User: The target is an Rrf2 family transcriptional regulator from the Parcubacteria group.

Target sequence: MQFSRNIDYACIFLASLRPTFRSGRYYSLAGIAAREHLPLAFLERIAGTLRLRGVVEARKGSEGGYRLIRDPKRLTLKDILAIFEMPPVMRCLRSSDPEKHCLLAEHCPTRKTWYSIERRLNKVYEGVTVAEL

Starting minibinder: HPEESIEELIKLLKQIRKQSEKVMKEIPSQMERIVERIFKNHGSGNKPARKLMKKFEELLEDIEKDLEEDLQKAKRKIREKVAKQS

In silico complex, binder last:
Amino acid sequence: MQFSRNIDYACIFLASLRPTFRSGRYYSLAGIAAREHLPLAFLERIAGTLRLRGVVEARKGSEGGYRLIRDPKRLTLKDILAIFEMPPVMRCLRSSDPEKHCLLAEHCPTRKTWYSIERRLNKVYEGVTVAEL
Amino acid sequence: HPEESIEELIKLLKQIRKQSEKVMKEIPSQMERIVERIFKNHGSGNKPARKLMKKFEELLEDIEKDLEEDLQKAKRKIREKVAKQS
Repeated sequence: MQFSRNIDYACIFLASLRPTFRSGRYYSLAGIAAREHLPLAFLERIAGTLRLRGVVEARKGSEGGYRLIRDPKRLTLKDILAIFEMPPVMRCLRSSDPEKHCLLAEHCPTRKTWYSIERRLNKVYEGVTVAEL
Repeated sequence: HPEESIEELIKLLKQIRKQSEKVMKEIPSQMERIVERIFKNHGSGNKPARKLMKKFEELLEDIEKDLEEDLQKAKRKIREKVAKQS
């Protein structure tokens, strides 16, 4: 799972769709992929995920494509990260068996620091909207 | 919960150093990619990108401080254990 590639392409895709939120027009996926120099097949997967999560909608036909249906001023980078299930900073933070991933496990003096780091990162991501991308 | 041996405390210190080095490499790399995307799309004059950069710099300073404090606590624990065994 490529955390930064999914996020990068989702950000580019959603930023390119910002005008469609107000206009109601649909942009072709192939057109976006060509303009942004993105792999079409990967962008199809990204767009499909965003459609299933209610962020964009698709329309078939020669005038079809994708349209942003969530307000870009309210849609945050944290929302995008949650959709693609970005892995934690440290695997031991979310493992059902922390000792498998961390020798220190429950006695690790830095475990609380790792939780704090992840929470503070998420707060920064909450402050970034698609409108700002 | 048995009392840790000096050997176990040294392994703890080594692991804290290794994990700290990994985090201080990976988190700035992730932040840099996000900021580069915003700058690429909006240019260097982008106010939201500058604000985000400042927040990341402050966060990295806090993270480095917290990790250094954890490292010093582990070192202190080793010194205290060695002193009690002498």

All structures and binding outcomes here are predicted, not measured.

The first step makes the replacements L12F and S20F in binder helix 1. Leu12 rests against target Leu104 and Pro109, and Ser20 grazes target Trp114. Does the modelled complex tighten or loosen?

Expert: Neither; it is about as tight, so the starting design remains the reference, the best so far on which each step builds. The larger Phe12 also reaches target Cys108, but Phe20 still only grazes the tryptophan.

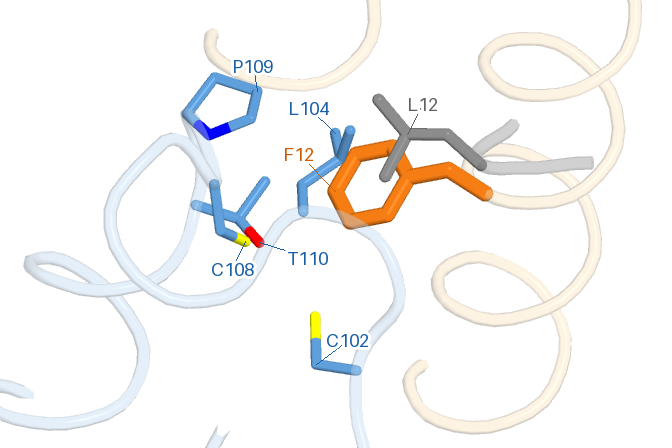
L12F near target Leu104, Cys108 and Pro109, with the old side chain gray, the new one orange and target residues blue. Dashes in these pictures mark polar contacts in a single prediction; the text counts only contacts that most of the models share.

User: Next come L12Y, H42R and L59D. His42 hydrogen-bonds to the backbone of target Glu132, and Leu59, in helix 2, lies against target Arg120 and Leu121. Is predicted binding lower or higher?

Expert: Essentially the same, and the reference stays. Tyr12 hydrogen-bonds to target Thr110 and Asp59 forms a salt bridge with target Arg120, while Arg42 loses the backbone bond. Gains and losses may cancel.

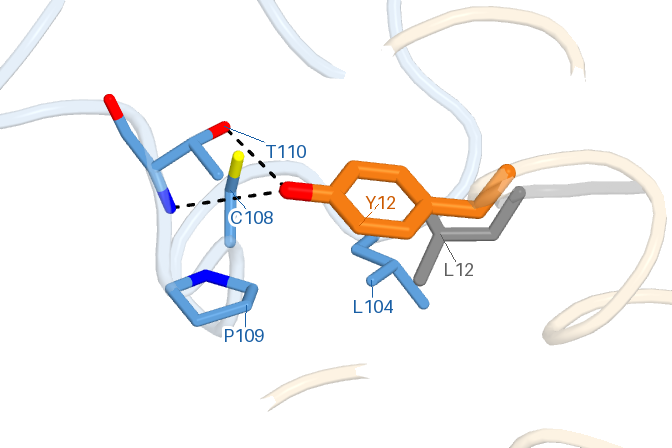
L12Y near target Leu104, Pro109 and Thr110.

User: Loop residue Asn46 has no lasting target contact. Is a variant with N46Q and L59V predicted to be the better binder?

Expert: No, predicted comparable, so neither is kept. Gln46 also stays free, and Val59 trades target Leu121 for Val124, suggesting some latitude at this position.

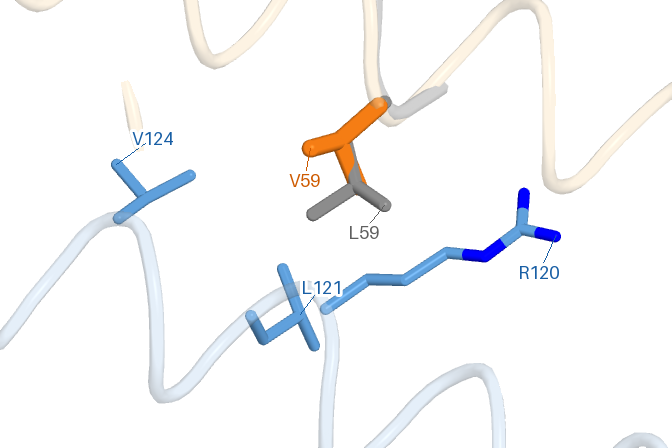
L59V beside target Arg120, Leu121 and Val124.

User: Asn41 in helix 1 touches target Leu133, and Pro48 in helix 2 touches target Glu132. Is binding lost with N41S and P48K?

Expert: No, predicted binding improves, and this becomes the reference. Ser41 hydrogen-bonds to the backbone of target Leu133. Lys48 bonds to the backbone of target Gly127 and forms a salt bridge with target Glu132. Together they plausibly secure the target's C-terminal end.

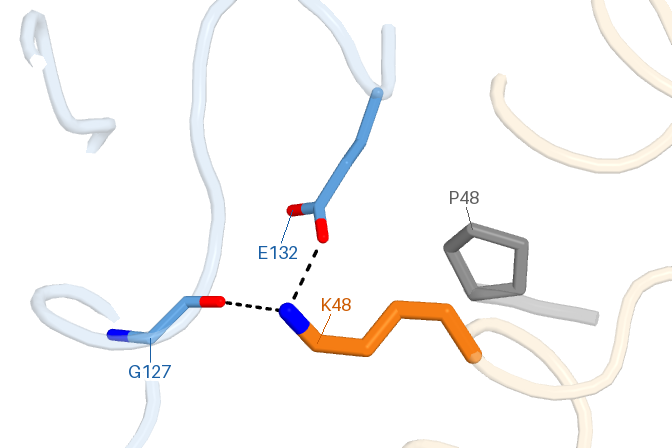
P48K with target Gly127 and Glu132.

User: Gln19 contacts target Met90, Trp114 and the Val89 backbone. What happens to affinity with Q19R and, next door, S20D?

Expert: Predicted affinity holds steady, and the reference stands. Both new residues hydrogen-bond to target Thr110, and Asp20 also to target Trp114. Losing Gln19's contacts and binder Asp66's salt bridge may offset that.

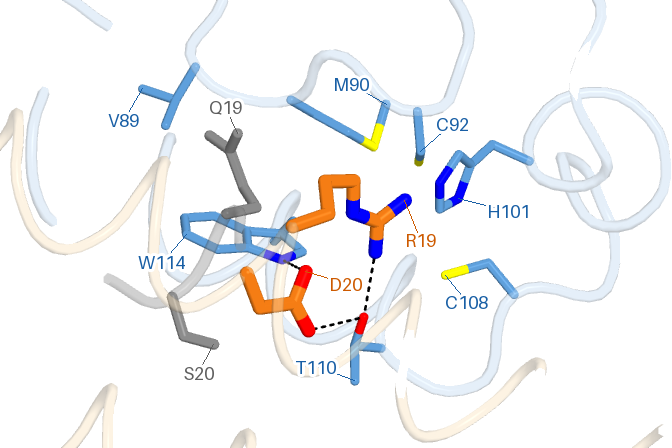
Q19R and S20D among target Val89, Met90, Thr110 and Trp114.

User: In helix 1, Met31 has no stable contact and Ile38 brushes target Glu132 and Leu133. Do M31L and I38V tighten or loosen the modelled complex?

Expert: They loosen it and are dropped. Leu31 only skims target Tyr125, and the shorter Val38 loses touch. The cost may be indirect, since binder Lys48 loses its backbone bond and binder Asp62 its salt bridge.

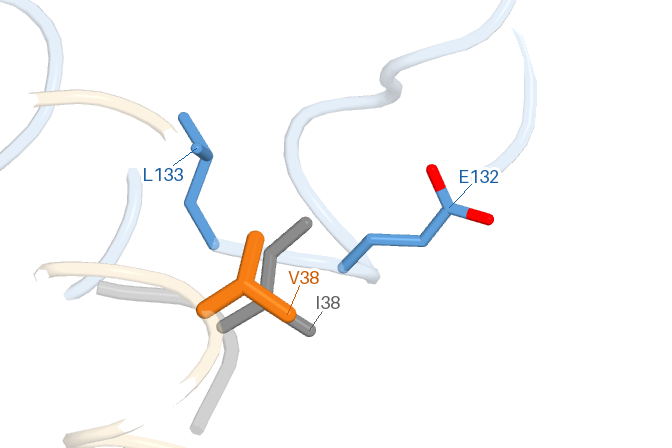
I38V near target Glu132 and Leu133.

User: Along helix 1, Val23 meets target Trp114, Ile27 meets target Leu121, and Arg37 meets target Ile12 and Leu133. Is predicted binding lower or higher after V23K, I27F and R37L?

Expert: Far lower, so the reference stays. No reliable bound arrangement emerges, leaving no contacts to interpret. A charge or extra bulk on this hydrophobic face could be responsible, but no replacement is isolated.

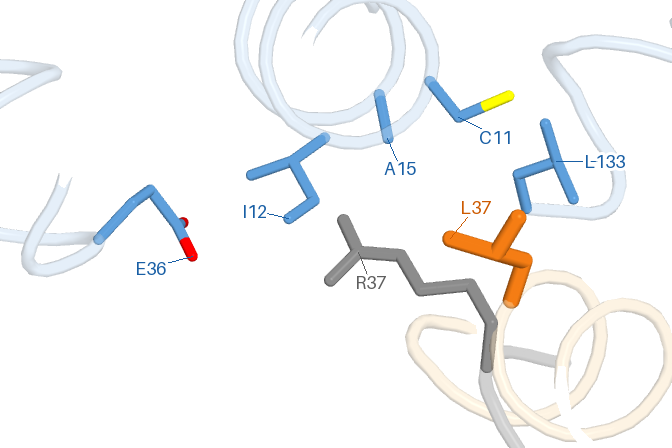
R37L overlaid on the reference pose, near target Cys11, Ile12 and Leu133.

User: Glu26 in helix 1 lies against target Gln2. Is the variant combining S20D and E26Q predicted to bind better?

Expert: No, far worse, and it is discarded. Asp20 again bonds to target Thr110 and Trp114, while Gln26 hardly reaches target Gln2. Since S20D is tolerated alongside Q19R, suspicion falls on losing Glu26, whose charge may suit the target's N-terminus.

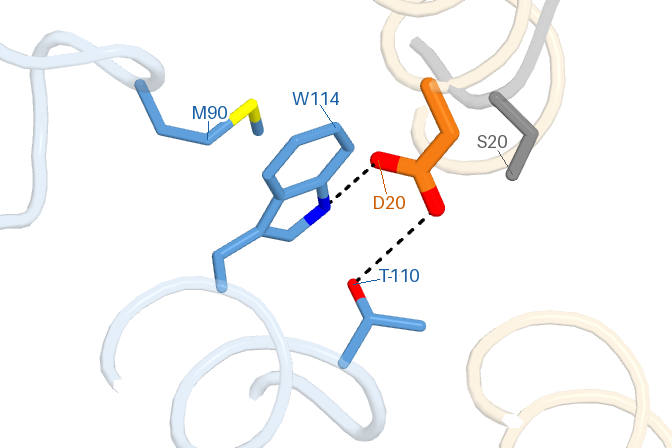
S20D near target Met90, Thr110 and Trp114.

User: Pro28 in helix 1 makes no steady contact, and Asp66 in helix 2 pairs with target Arg120. Is binding lost with S20D, P28A and D66E?

Expert: No, the prediction is a gain, and all three enter the reference. The binder shifts, Asp20 hydrogen-bonds to target Thr110 and Trp114, and Glu66 keeps the salt bridge. Ala28 stays out of contact, but removing a proline may regularize the helix. The credit cannot be divided.

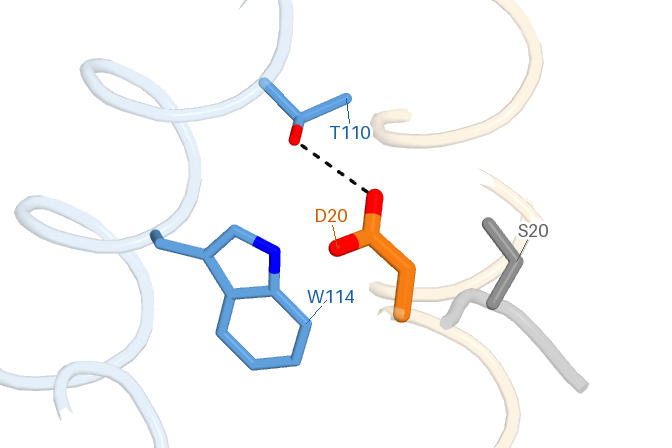
S20D with target Thr110 and Trp114.

User: What happens to affinity when D20W and H42M replace that aspartate and the histidine bonded to target Glu132?

Expert: Predicted affinity falls sharply, so the reference holds. Trp20 leans on target Trp114 and Met42 on target Glu132, but both positions lose their hydrogen bonds. Nonpolar contact seems a poor substitute in this pose.

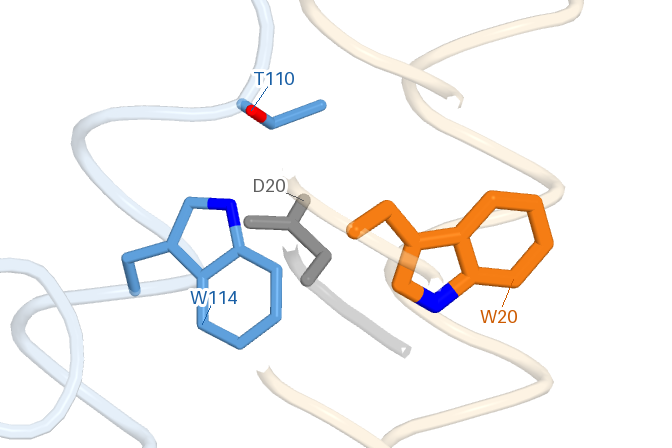
D20W beside target Thr110 and Trp114.

User: In helix 2, Phe56 covers target Val124 and Tyr125, Leu59 touches target Arg120 and Leu121, and Leu71 touches target Thr110. Do F56L, L59K and L71D tighten or loosen the modelled complex?

Expert: They loosen it greatly and are not kept. The binder has no dependable placement. Shrinking one hydrophobic side chain and charging two others probably erodes the binding face, although position 59 accepts aspartate in an earlier step.

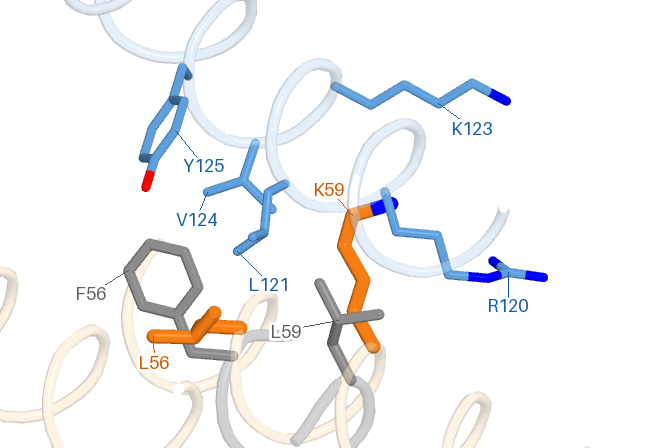
L59K and F56L near target Arg120, Leu121, Val124 and Tyr125.

User: Arg37 still lies against target Ile12 and Leu133, and His42 bonds to target Glu132. Is predicted binding lower or higher after R37S and H42Y?

Expert: Much lower; the reference is unchanged. Ser37 hydrogen-bonds to target Asp8 but gives up the packing, Tyr42 makes no lasting contact, and binder Ser41 loses its backbone bond. This end of helix 1 apparently loses its grip.

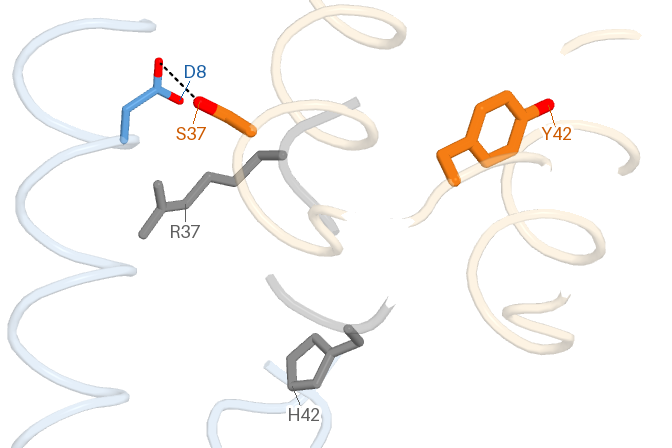
H42Y and R37S with target Asp8.

User: Leu12 touches target Leu104, while Gln30, in helix 1, touches target Phe3 and hydrogen-bonds to target Tyr125. Is the variant with L12M and Q30N predicted to be better?

Expert: Yes, predicted better, and it becomes the reference. Met12 spans target Leu103 and Leu104, and Asn30 hydrogen-bonds to the backbone of target Met1 and Phe3. The shorter amide may suit the N-terminal loop, and flexible methionine the leucine pair; either could drive the gain.

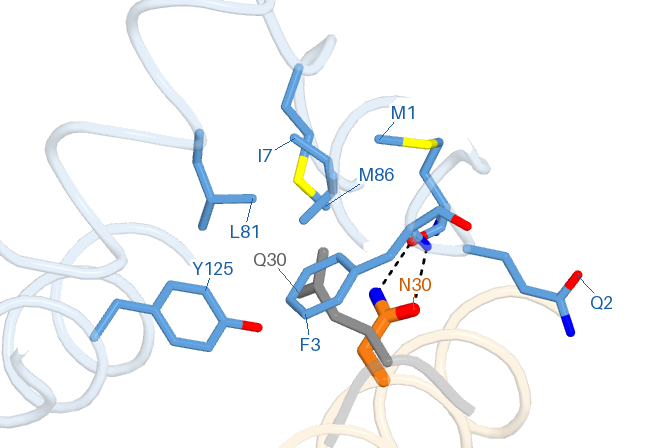
Q30N among target Met1, Gln2, Phe3 and Tyr125.

User: In helix 2, Glu66 pairs with target Arg120 and Ala74 touches target Pro109. Is binding lost with E66R and A74Q?

Expert: No, predicted binding is preserved, though the reference stays. Arg66 contacts target Thr113 despite the like charge of target Arg120 nearby, and Gln74 keeps the proline contact. The salt bridge therefore looks dispensable.

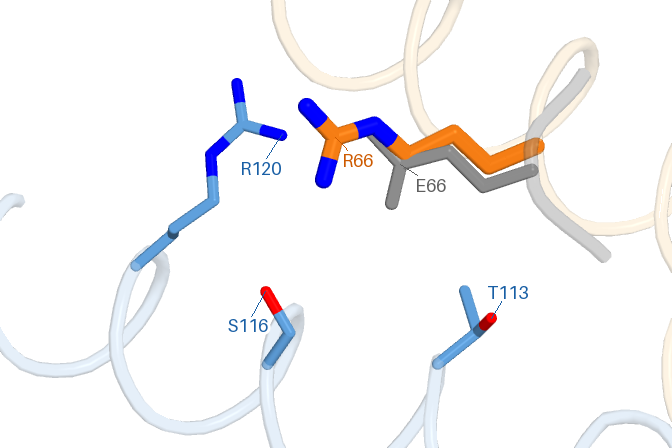
E66R near target Thr113, Ser116 and Arg120.

User: Ile16 in helix 1 nestles against target Leu104, Cys108 and Pro109, while Glu26 and Asn30 bond to the target's N-terminal backbone. What happens to affinity with I16E, E26N and N30M?

Expert: Predicted affinity falls, and the variant is dropped. The binder shifts, Glu16 pairs with target Arg91, and Met30 contacts target Ile7, Leu81 and Tyr125. These apparently fail to repay the backbone bonds lost at positions 26 and 30.

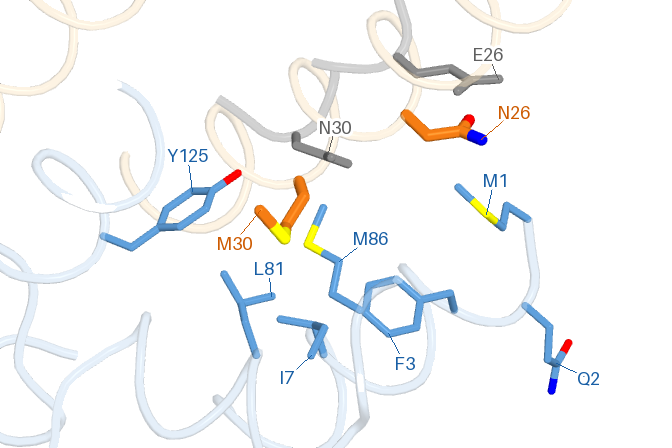
N30M and E26N near target Met1, Phe3, Ile7 and Tyr125.

User: Leu13 in helix 1, like Ala74, touches target Pro109, and Glu26 holds target Met1 and Gln2. Do L13I, E26L and A74L tighten or loosen the modelled complex?

Expert: They loosen it, so the reference stands. Leu74 keeps the proline contact, but Ile13 and Leu26 disengage. Leucine's side chain cannot hydrogen-bond, which again suggests a role for Glu26 without isolating it.

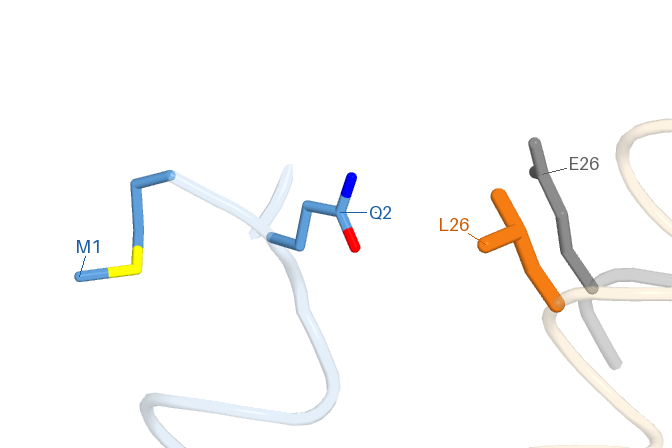
E26L beside target Met1 and Gln2.

User: Gln19 now touches target Met90, and Arg37 rests on target Ile12 and Leu133. Is predicted binding lower or higher after Q19R and R37F?

Expert: Higher, and both join the reference. The old contacts persist, Arg19 adds a hydrogen bond to target Thr110, and Phe37 also reaches target Cys11. An aromatic ring plausibly suits that nonpolar patch better than a charged group, though Arg19 may contribute too.

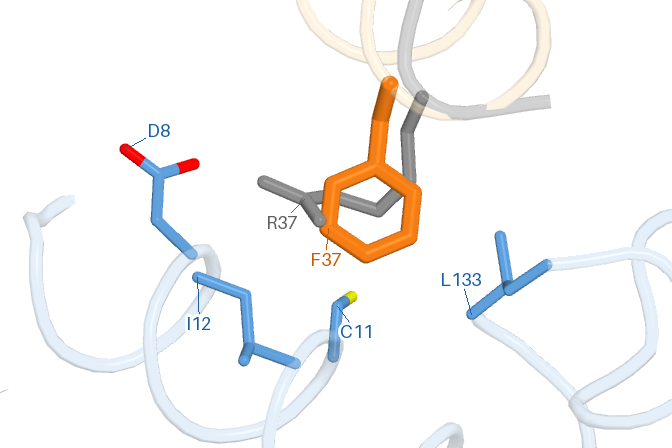
R37F among target Asp8, Cys11, Ile12 and Leu133.

User: Ser29 in helix 1 skims target Gln2. In helix 2, Glu61 is free and Asp62 skims target Arg120. Is the variant with S29A, E61R and D62E predicted to be better?

Expert: No, predicted comparable, and it is not adopted. Ala29 and Arg61 add no contacts. The longer Glu62 forms a salt bridge with target Arg120, but charge pairing there again seems to matter little.

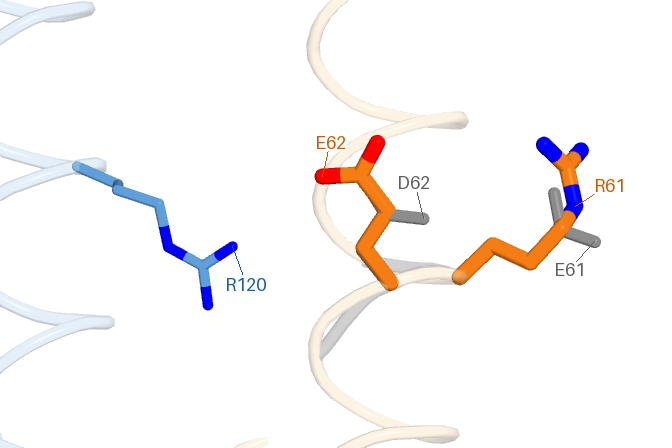
D62E and E61R with target Arg120.

User: Ser41 now grazes target Leu133, and Phe56 covers target Val124 and Tyr125. Asp70 in helix 2 touches target Pro109 and Thr110 and bonds to target Thr113. Is binding lost with S41G, F56I and D70S?

Expert: Yes, predicted binding declines, and the reference stays. Ile56 scarcely reaches target Val124, and Ser70 keeps its hydrogen bond but loses target Pro109. Reduced packing is a likely cause, and Gly41 may also weaken the helix.

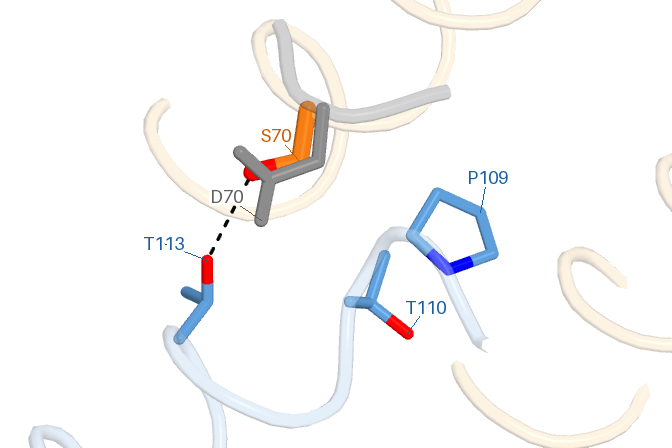
D70S near target Pro109, Thr110 and Thr113.

User: Which design is best overall, and what does this target want?

Expert: The current reference is predicted to bind far better than the start, with a confidently modelled interface. It carries L12M, Q19R, S20D, P28A, Q30N, R37F, N41S, P48K and D66E.

Final sequence: HPEESIEELIKMLKQIRKRDEKVMKEIASNMERIVEFIFKSHGSGNKKARKLMKKFEELLEDIEKELEEDLQKAKRKIREKVAKQS

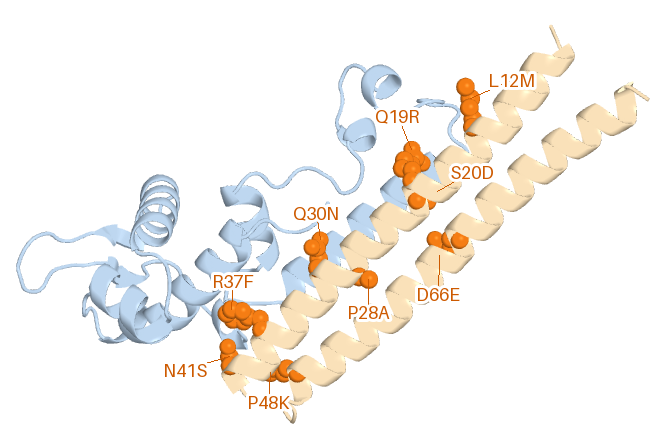
The final complex, with the target pale blue, the binder pale orange and side chains that differ from the start as orange spheres.

The predictions favor a hydrophobic face across both binder helices. Val23, Ile27, Ile34, Phe56, Leu59, Ile63 and Leu67 line the target helix running from Trp114 to Tyr125. Met12, Leu13 and Ile16 meet the target loop from Leu104 to Pro109, and Phe37 covers target Cys11, Ile12 and Leu133.

Around that face they favor polar partners: Arg19 and Asp20 at target Thr110, Glu26 and Asn30 at the target's N-terminal backbone, and His42 and Lys48 at its C-terminal end. Binder positions 12, 59, 62 and 66 allow some variety.

Because the replacements come in groups, the cautions are inferences. The predictions disfavor adding charge at binder position 23 or at several hydrophobic positions together, shrinking Phe56, putting leucine or serine at 37, and giving up the hydrogen bonds of Asp20, Glu26 and Asn30.